# Refining a minibinder against a DUF2294 protein

The target is a DUF2294 domain-containing protein from Oscillospiraceae. Its binding site is largely helical, with hydrophobic side chains alongside several acidic ones.

Target sequence: MRVSLSVGEFKQEILKTYNLVNKEIFHGGVRQQKVELEGNRIIILSQNGRAPVLKTLDTYVSDITGYLDYLLAQIFKERIREELEKRFQLHITAIFKDYDASSETSGTVIYLERNFQSYLNELPELS

The starting minibinder, with 68 residues and three helices: MNKFDFSERIKSMSIDELYDLLYNYLVEIFAEDYDSMDDETVERLIRQADELKEILEILDKYRKKKKQ

Here is the predicted structure of the unmutated complex.
């Protein structure tokens, strides 16, 4: 049986999923989150804390911590795709994620195969 | 460090090598002389070790998944 979610309810479920995956992979908190749904896109903007141990490691091996940041972001993209597709039966065609460590600012853009509204009427029961 | 050095290191470093490097840092944290440190410093180092362990666990899961 399929159910419909409001745009607001869908945004909240996306944020829950984002926060679970972010906590799984990164140590820092997520603040000032905003989700926008625009056509075939999900846009997530936030302030994401960076694991404090990485700041310490920056003083020893800054090029290595830069690679670690990149790799953790790739792991995040894989995990968020898996969770969003499993929970909401979305078809994600691309994910872009970038992080500016000095301002702790994160941007994530998720492209869907179809307009987001077409998915809202086809969602499985979330209970 | 410049972009050529960073790019070359990324091309040459495997996930296993990154894991080993971070694991060696974890070992170095555990090898510190805690008796010579104040409580605040000890708490910070223990917290950093825990954070590093969590990062190592994520990398380990990812590298095992990649090998399958």
């Amino acid at each position: 049986m399929r159910v419909s979610l409001s745009v607001g309810e869908f945004k909240q479920e996306i944020l829950k999923t984002y926060n679970l995956v972010n906590k799984e992979i990164f140590h820092g908190g997520v603040r000032q989150q905003k989700v926008e749904l625009e056509g075939n896109r999900i846009i997530i903007l936030s302030q994401n804390g960076r694991a404090p141990v990485l700041k310490t490691l920056d003083t020893y091996v800054s090029d290595i911590t830069g690679y670690l940041d990149y790799l953790l972001a790739q792991i995040f993209k894989e995990r968020i795709r898996e969770e969003l597709e499993k929970r909401f039966q979305l078809h994600i065609t691309a994910i872009f994620k970038d992080y500016d460590a000095s301002s702790e600012t994160s941007g994530t853009v998720i492209y869907l195969e179809r307009n987001f509204q077409s998915y809202l009427n086809e969602l499985p029961e979330l209970s | 460090m410049n972009k050529f050095d960073f790019s070359e290191r990324i091309k040459s470093m495997s996930i296993d090598e990154l894991y080993d490097l971070l694991y060696n840092y974890l070992v170095e944290i555990f090898a510190e002389d805690y008796d010579s440190m104040d409580d605040e410093t000890v708490e910070r180092l223990i917290r950093q070790a825990d954070e590093l362990k969590e990062i190592l666990e994520i990398l380990d899961k990812y590298r095992k998944k990649k090998k399958q």

Every structure and every effect on binding described here comes from computation, not measurement. Each design adds mutations to the incumbent, the best design so far, and is compared with it.

## Helix 3 and the start of helix 1

The first design carries Q48R. The binder's Gln48, on helix 3, rests against target Val53 and Thr56 and hydrogen bonds to the threonine. The mutation is predicted to impair binding. No reliable pose emerges, so the arginine's contacts are unknown, though its longer, charged side chain may be a poor substitute in that hydrogen bond.

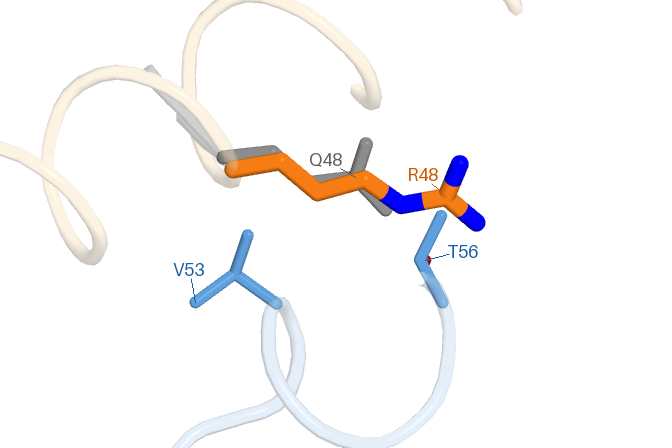
Q48R near target Val53 and Thr56, with the variant laid onto the earlier pose, the old side chain gray, the new one orange and target residues blue. Each close-up shows one of several predicted models, with close polar atoms joined by dashes; the text follows the consensus of the predictions, so the two can differ.

I55L alters a helix 3 isoleucine that contacts target Leu54 and Leu68. Predicted binding is about the same, and Ile55 stays. The leucine meets target Val53, Leu68 and Leu72, while other contacts disappear, including binder Gln48's hydrogen bond. The gains and losses may cancel.

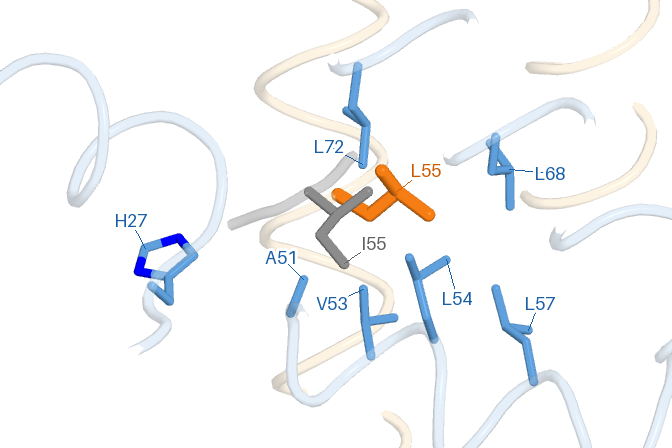
I55L among target Val53, Leu54, Leu68 and Leu72.

K3Q/I58K changes Lys3 on helix 1, which has no lasting target contact, and Ile58 on helix 3, which lies against target Ile25 and Ile75. The pair is predicted to improve binding greatly, and this design becomes the incumbent. Gln3 grazes target Asp63, and Lys58 lies along target Ile25 and His27. On binder helix 2, Leu22 gains target Ile64 and Leu26 gains target Val53 and Thr56, while the binder's Met13 and Leu18 lose contacts.

Lysine offers a hydrocarbon stem for packing and a charged tip that tolerates water, which may suit a spot near target Glu24. Neither mutation is tested alone, however, so the credit belongs to the pair.

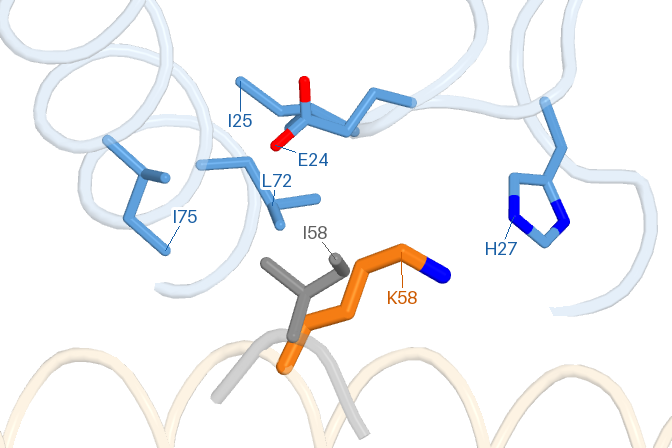
I58K beside target Glu24, Ile25, His27 and Ile75.

R63L replaces a helix 3 arginine that makes no persistent contact with the target. Binding is expected to change little, and Arg63 is retained. The leucine meets target Glu78 and the pose shifts. A nonpolar group against an acidic residue probably offers little.

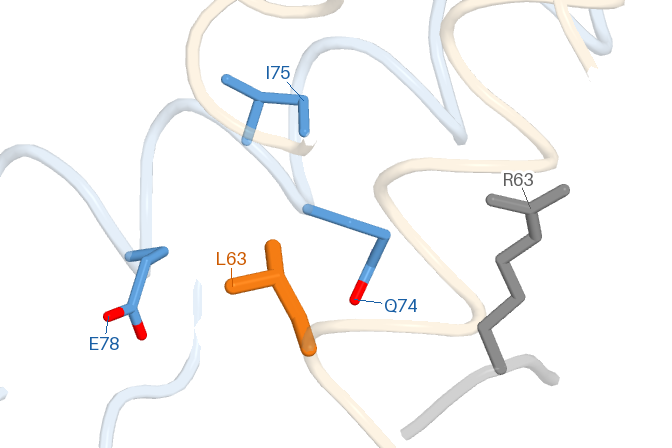
R63L near target Gln74, Ile75 and Glu78, with the old binder laid onto the new pose.

I55F/K58S replaces binder Ile55, now against target Leu54 and Leu72, and Lys58, against target Ile25 and His27. The prediction is essentially unchanged, so the incumbent stands. Phe55 keeps the isoleucine's partners and adds target Phe26, His27, Ala51 and Val53, while Ser58 only brushes target Ile75. The ring's wider reach may offset the loss of the lysine, but the two effects cannot be separated.

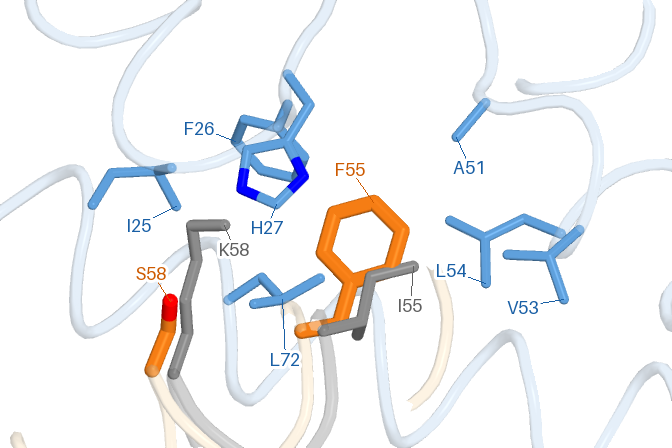
I55F/K58S with target Ile25, Phe26, His27, Val53, Leu54 and Leu72.

L59V shortens a helix 3 residue that sits against target Leu71 and Leu72. It is predicted to improve binding and joins K3Q/I58K in the incumbent. Val59 contacts target Leu68 and Leu71. Nearby, binder Leu56 gains target Leu68, and binder Tyr62 gains target Leu71 and Gln74. The smaller side chain plausibly lets the helix settle more snugly, a reminder to examine a mutation's neighbors as well as the residue itself.

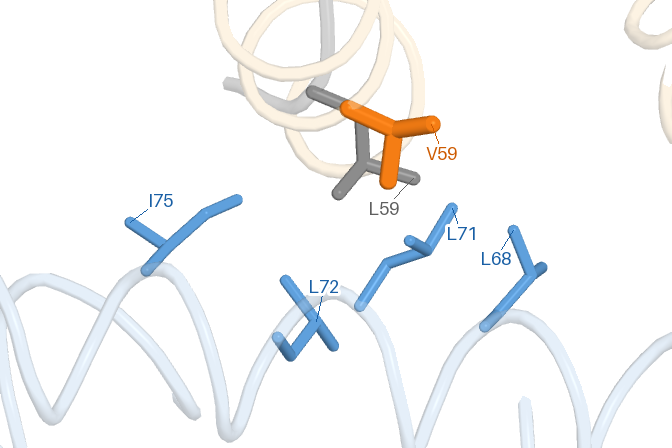
L59V facing target Leu68, Leu71, Leu72 and Ile75.

Q48S/E51Q changes two helix 3 residues that both touch target Pro52 and Val53. Gln48 also hydrogen bonds to target Thr56, and Glu51 to the backbone of target Val53. Modelled binding holds level, and neither mutation is kept. Ser48 hardly reaches Val53, and binder Leu26 loses target Thr56, but Gln51 preserves the backbone bond and adds target His27. An amide can accept a hydrogen bond as a carboxylate does, so that bond appears not to need a charge.

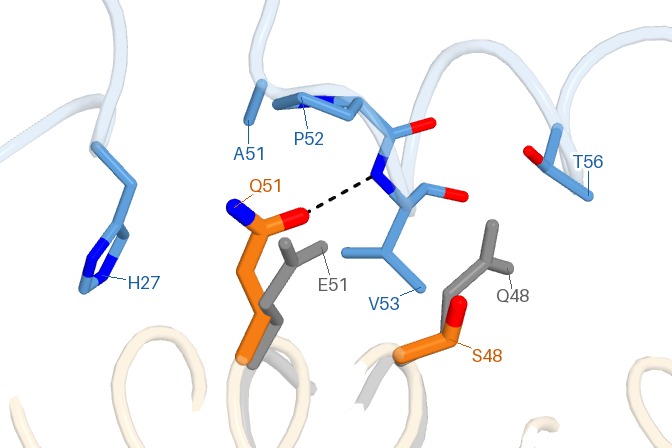
Q48S/E51Q near target His27, Pro52, Val53 and Thr56.

## Helix 2 and the flanks of the site

I29M concerns a helix 2 isoleucine in contact with target Thr56, Leu57 and Tyr60. The predicted effect is neutral, leaving Ile29 in place. Methionine retains target Thr56 and Tyr60 but not Leu57, suggesting that this patch accepts more than one hydrophobic shape.

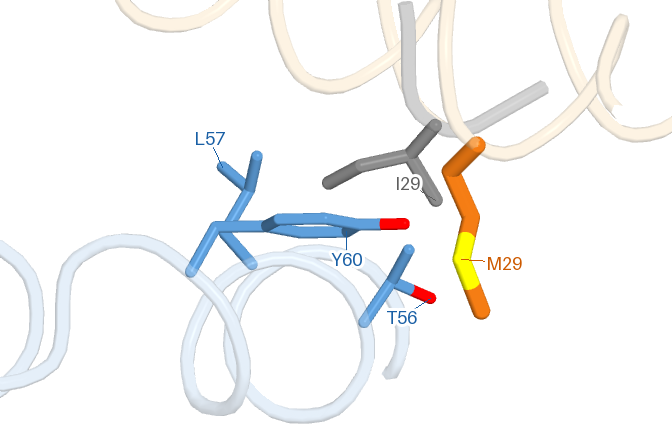
I29M against target Thr56, Leu57 and Tyr60.

Q3L/K58Y replaces binder Gln3, which now hydrogen bonds to target Asp63, and Lys58, which rests on target Ile25. Together they are predicted to impair binding and are dropped. Leu3 has no stable contact, while Tyr58 touches target Glu24, Ile25 and Ile75 and hydrogen bonds to the glutamate. The cost could come from the lost bond to Asp63, the lost positive charge near Glu24, or both.

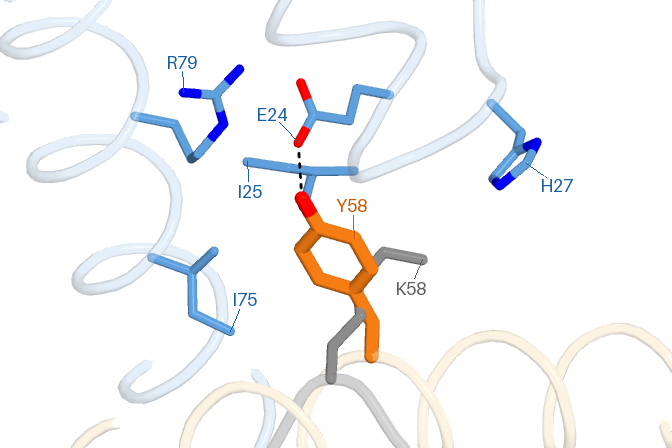
K58Y among target Glu24, Ile25, His27, Ile75 and Arg79.

Y25I removes a helix 2 aromatic ring that leans on target Val61. Computed binding stays much as it was, and the tyrosine remains. The isoleucine contacts target Leu57 instead, apparently trading one hydrophobic contact for a comparable one.

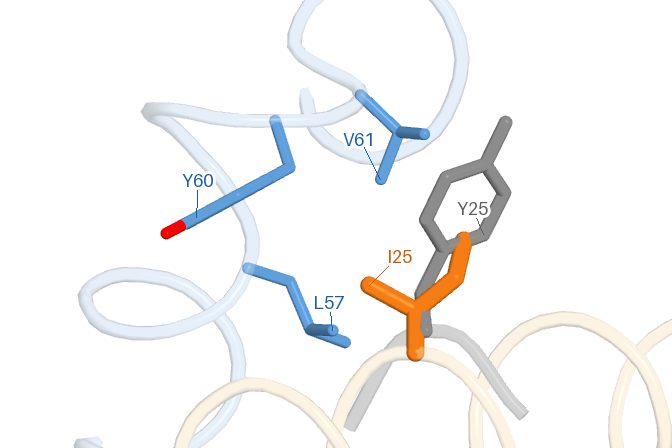
Y25I near target Leu57, Tyr60 and Val61.

L21K/E32L alters two helix 2 residues, with Leu21 skimming target Ile64 and Glu32 skimming target Tyr60. No clear change in binding is predicted, and the pair is set aside. Lys21 lies against Ile64, presumably through its hydrocarbon stem, while Leu32 finds no steady partner. Both positions seem peripheral.

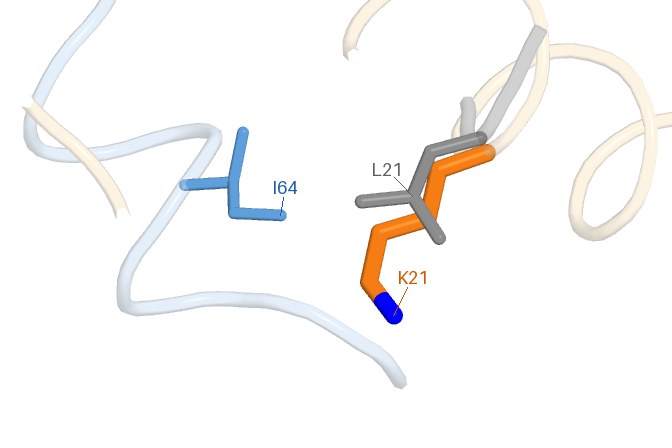
L21K beside target Ile64.

L26N puts an amide where the binder's helix 2 leucine nestles against target Val53, Thr56 and Leu57. This mutation is predicted to impair binding, so Leu26 stays. Asparagine makes only glancing contact with the same residues. It likely covers this mostly nonpolar patch poorly and gives up favorable interactions with water for little return.

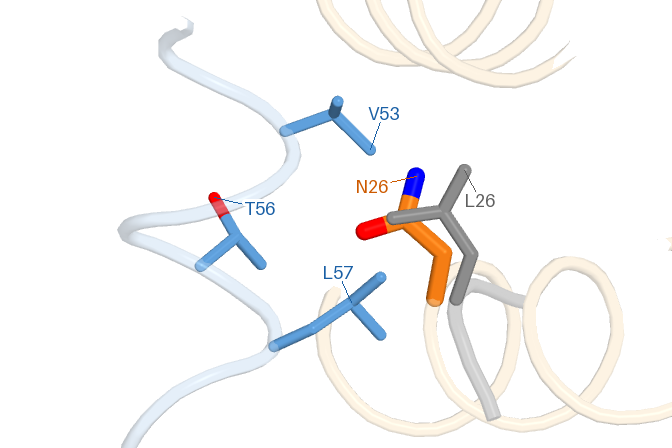
L26N facing target Val53, Thr56 and Leu57.

L21I changes the branching of binder Leu21, which lightly touches target Ile64. The design is predicted to bind about as well as the incumbent and is not adopted. Ile21 touches the same residue just as lightly, again suggesting a tolerant position. Elsewhere, binder Glu51 picks up target Ala51, with no evident benefit.

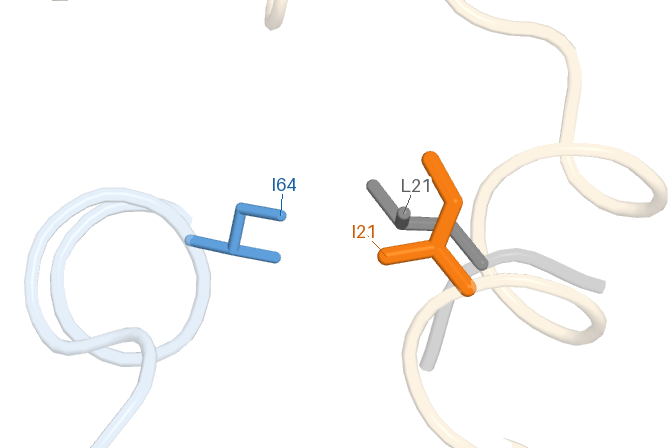
L21I next to target Ile64.

## Aromatic contacts and the patch around target Val53

Y25H/Y62F changes two binder tyrosines: Tyr25, against target Val61, and Tyr62 on helix 3, against target Leu71, Gln74, Ile75 and Glu78. Predicted binding is similar, and the incumbent is unchanged. Each new ring keeps its predecessor's partners, which suggests that neither hydroxyl group contributes much.

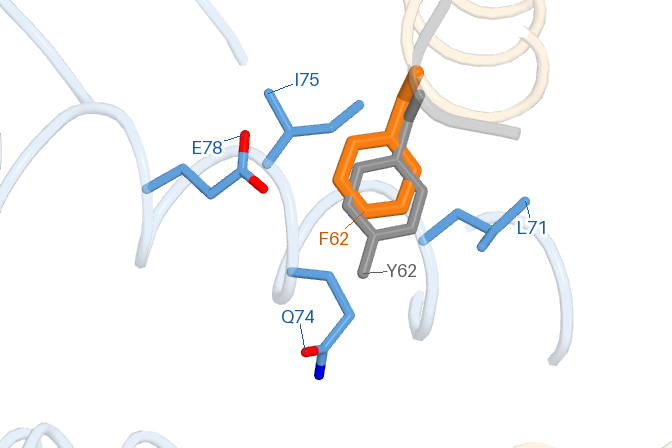
Y62F against target Leu71, Gln74, Ile75 and Glu78.

E51M/K58Y replaces binder Glu51, which contacts target Pro52 and Val53 and hydrogen bonds to the valine's backbone, and Lys58, which contacts target Ile25. The combination is predicted to impair binding and is discarded. Met51 touches target Ala51, Pro52 and Val53 but loses the backbone bond. Tyr58 again hydrogen bonds to target Glu24 and meets target Ile25 and Ile75, and binder Lys65 gains a salt bridge to target Glu82.

Leaving a backbone group without its partner may outweigh these additions. Yet both designs containing K58Y also remove a hydrogen bond elsewhere, so the tyrosine's own effect is unresolved.

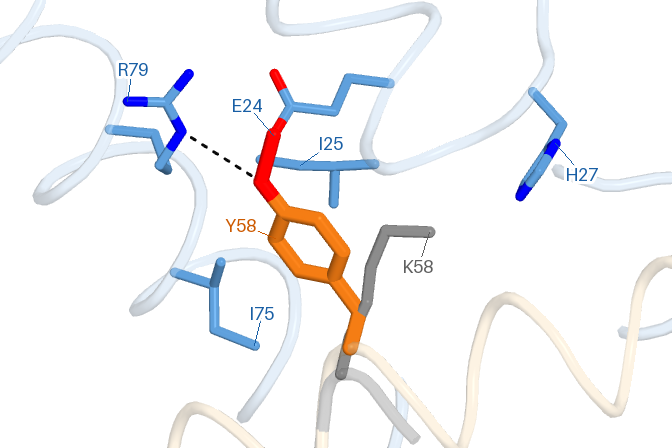
K58Y with target Glu24, Ile25, His27, Ile75 and Arg79.

L26V shortens the binder leucine that spans target Val53, Thr56 and Leu57. Binding is predicted to be roughly unaffected, and the leucine is kept. Valine holds on to Leu57 alone. Set beside the asparagine result, this suggests that nonpolar character matters more here than reach.

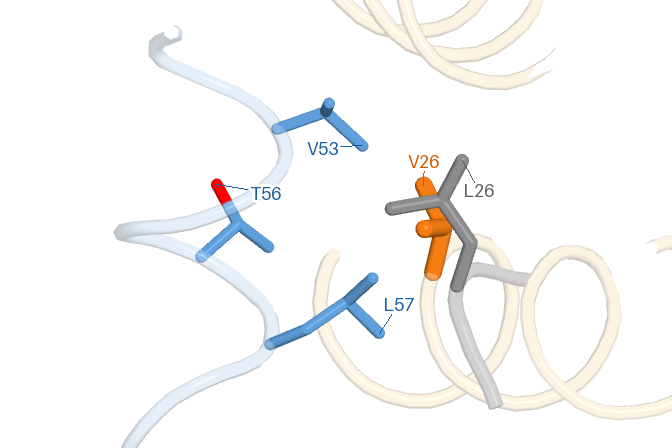
L26V near target Val53, Thr56 and Leu57.

## The whole interface

The best design overall carries K3Q/I58K/L59V. It is predicted to bind far better than the starting minibinder, and its interface is modelled with confidence.

Final sequence: MNQFDFSERIKSMSIDELYDLLYNYLVEIFAEDYDSMDDETVERLIRQADELKEILEKVDKYRKKKKQ

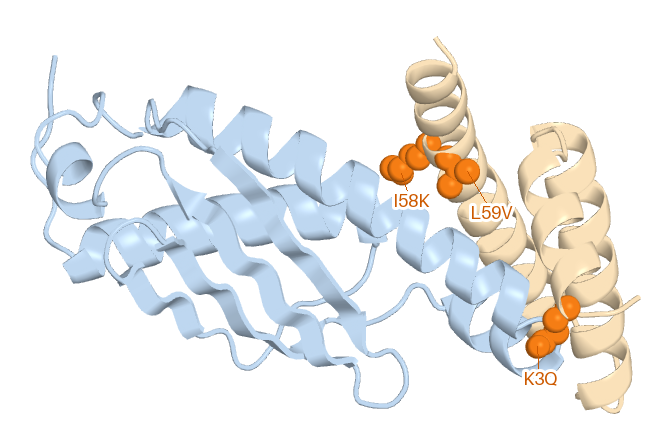
The final complex, with the target pale blue, the binder pale orange and the side chains changed by K3Q/I58K/L59V as orange spheres.

The predictions favor a binder that lays a hydrophobic face of helix 3 across target Leu54, Leu68, Leu71, Leu72 and Ile75. Binder Ile55, Leu56, Val59 and Tyr62 form that face. Position 59 does better with valine than leucine, position 55 accepts leucine as well as isoleucine, and the ring at 62 appears not to need its hydroxyl. On helix 2, binder Leu22, Tyr25, Leu26 and Ile29 cover the stretch from target Val53 to Ile64. Position 26 favors a nonpolar side chain, while 21, 25 and 29 tolerate the substitutions tried.

Around this core, the favored design has polar side chains. Binder Gln3, Gln48 and Glu51 hydrogen bond to target Asp63, Thr56 and the Val53 backbone, respectively. Binder Lys58, whose benefit is seen only together with Gln3, rests on target Ile25, and binder Lys65 and Lys66 form salt bridges with target Glu78.

The predictions argue against arginine at binder position 48, asparagine at 26, and tyrosine at 58 combined with a nonpolar replacement at 3 or 51. Extra contacts alone do not reliably improve predicted binding, which seems to depend on a close hydrophobic fit bordered by suitable polar partners.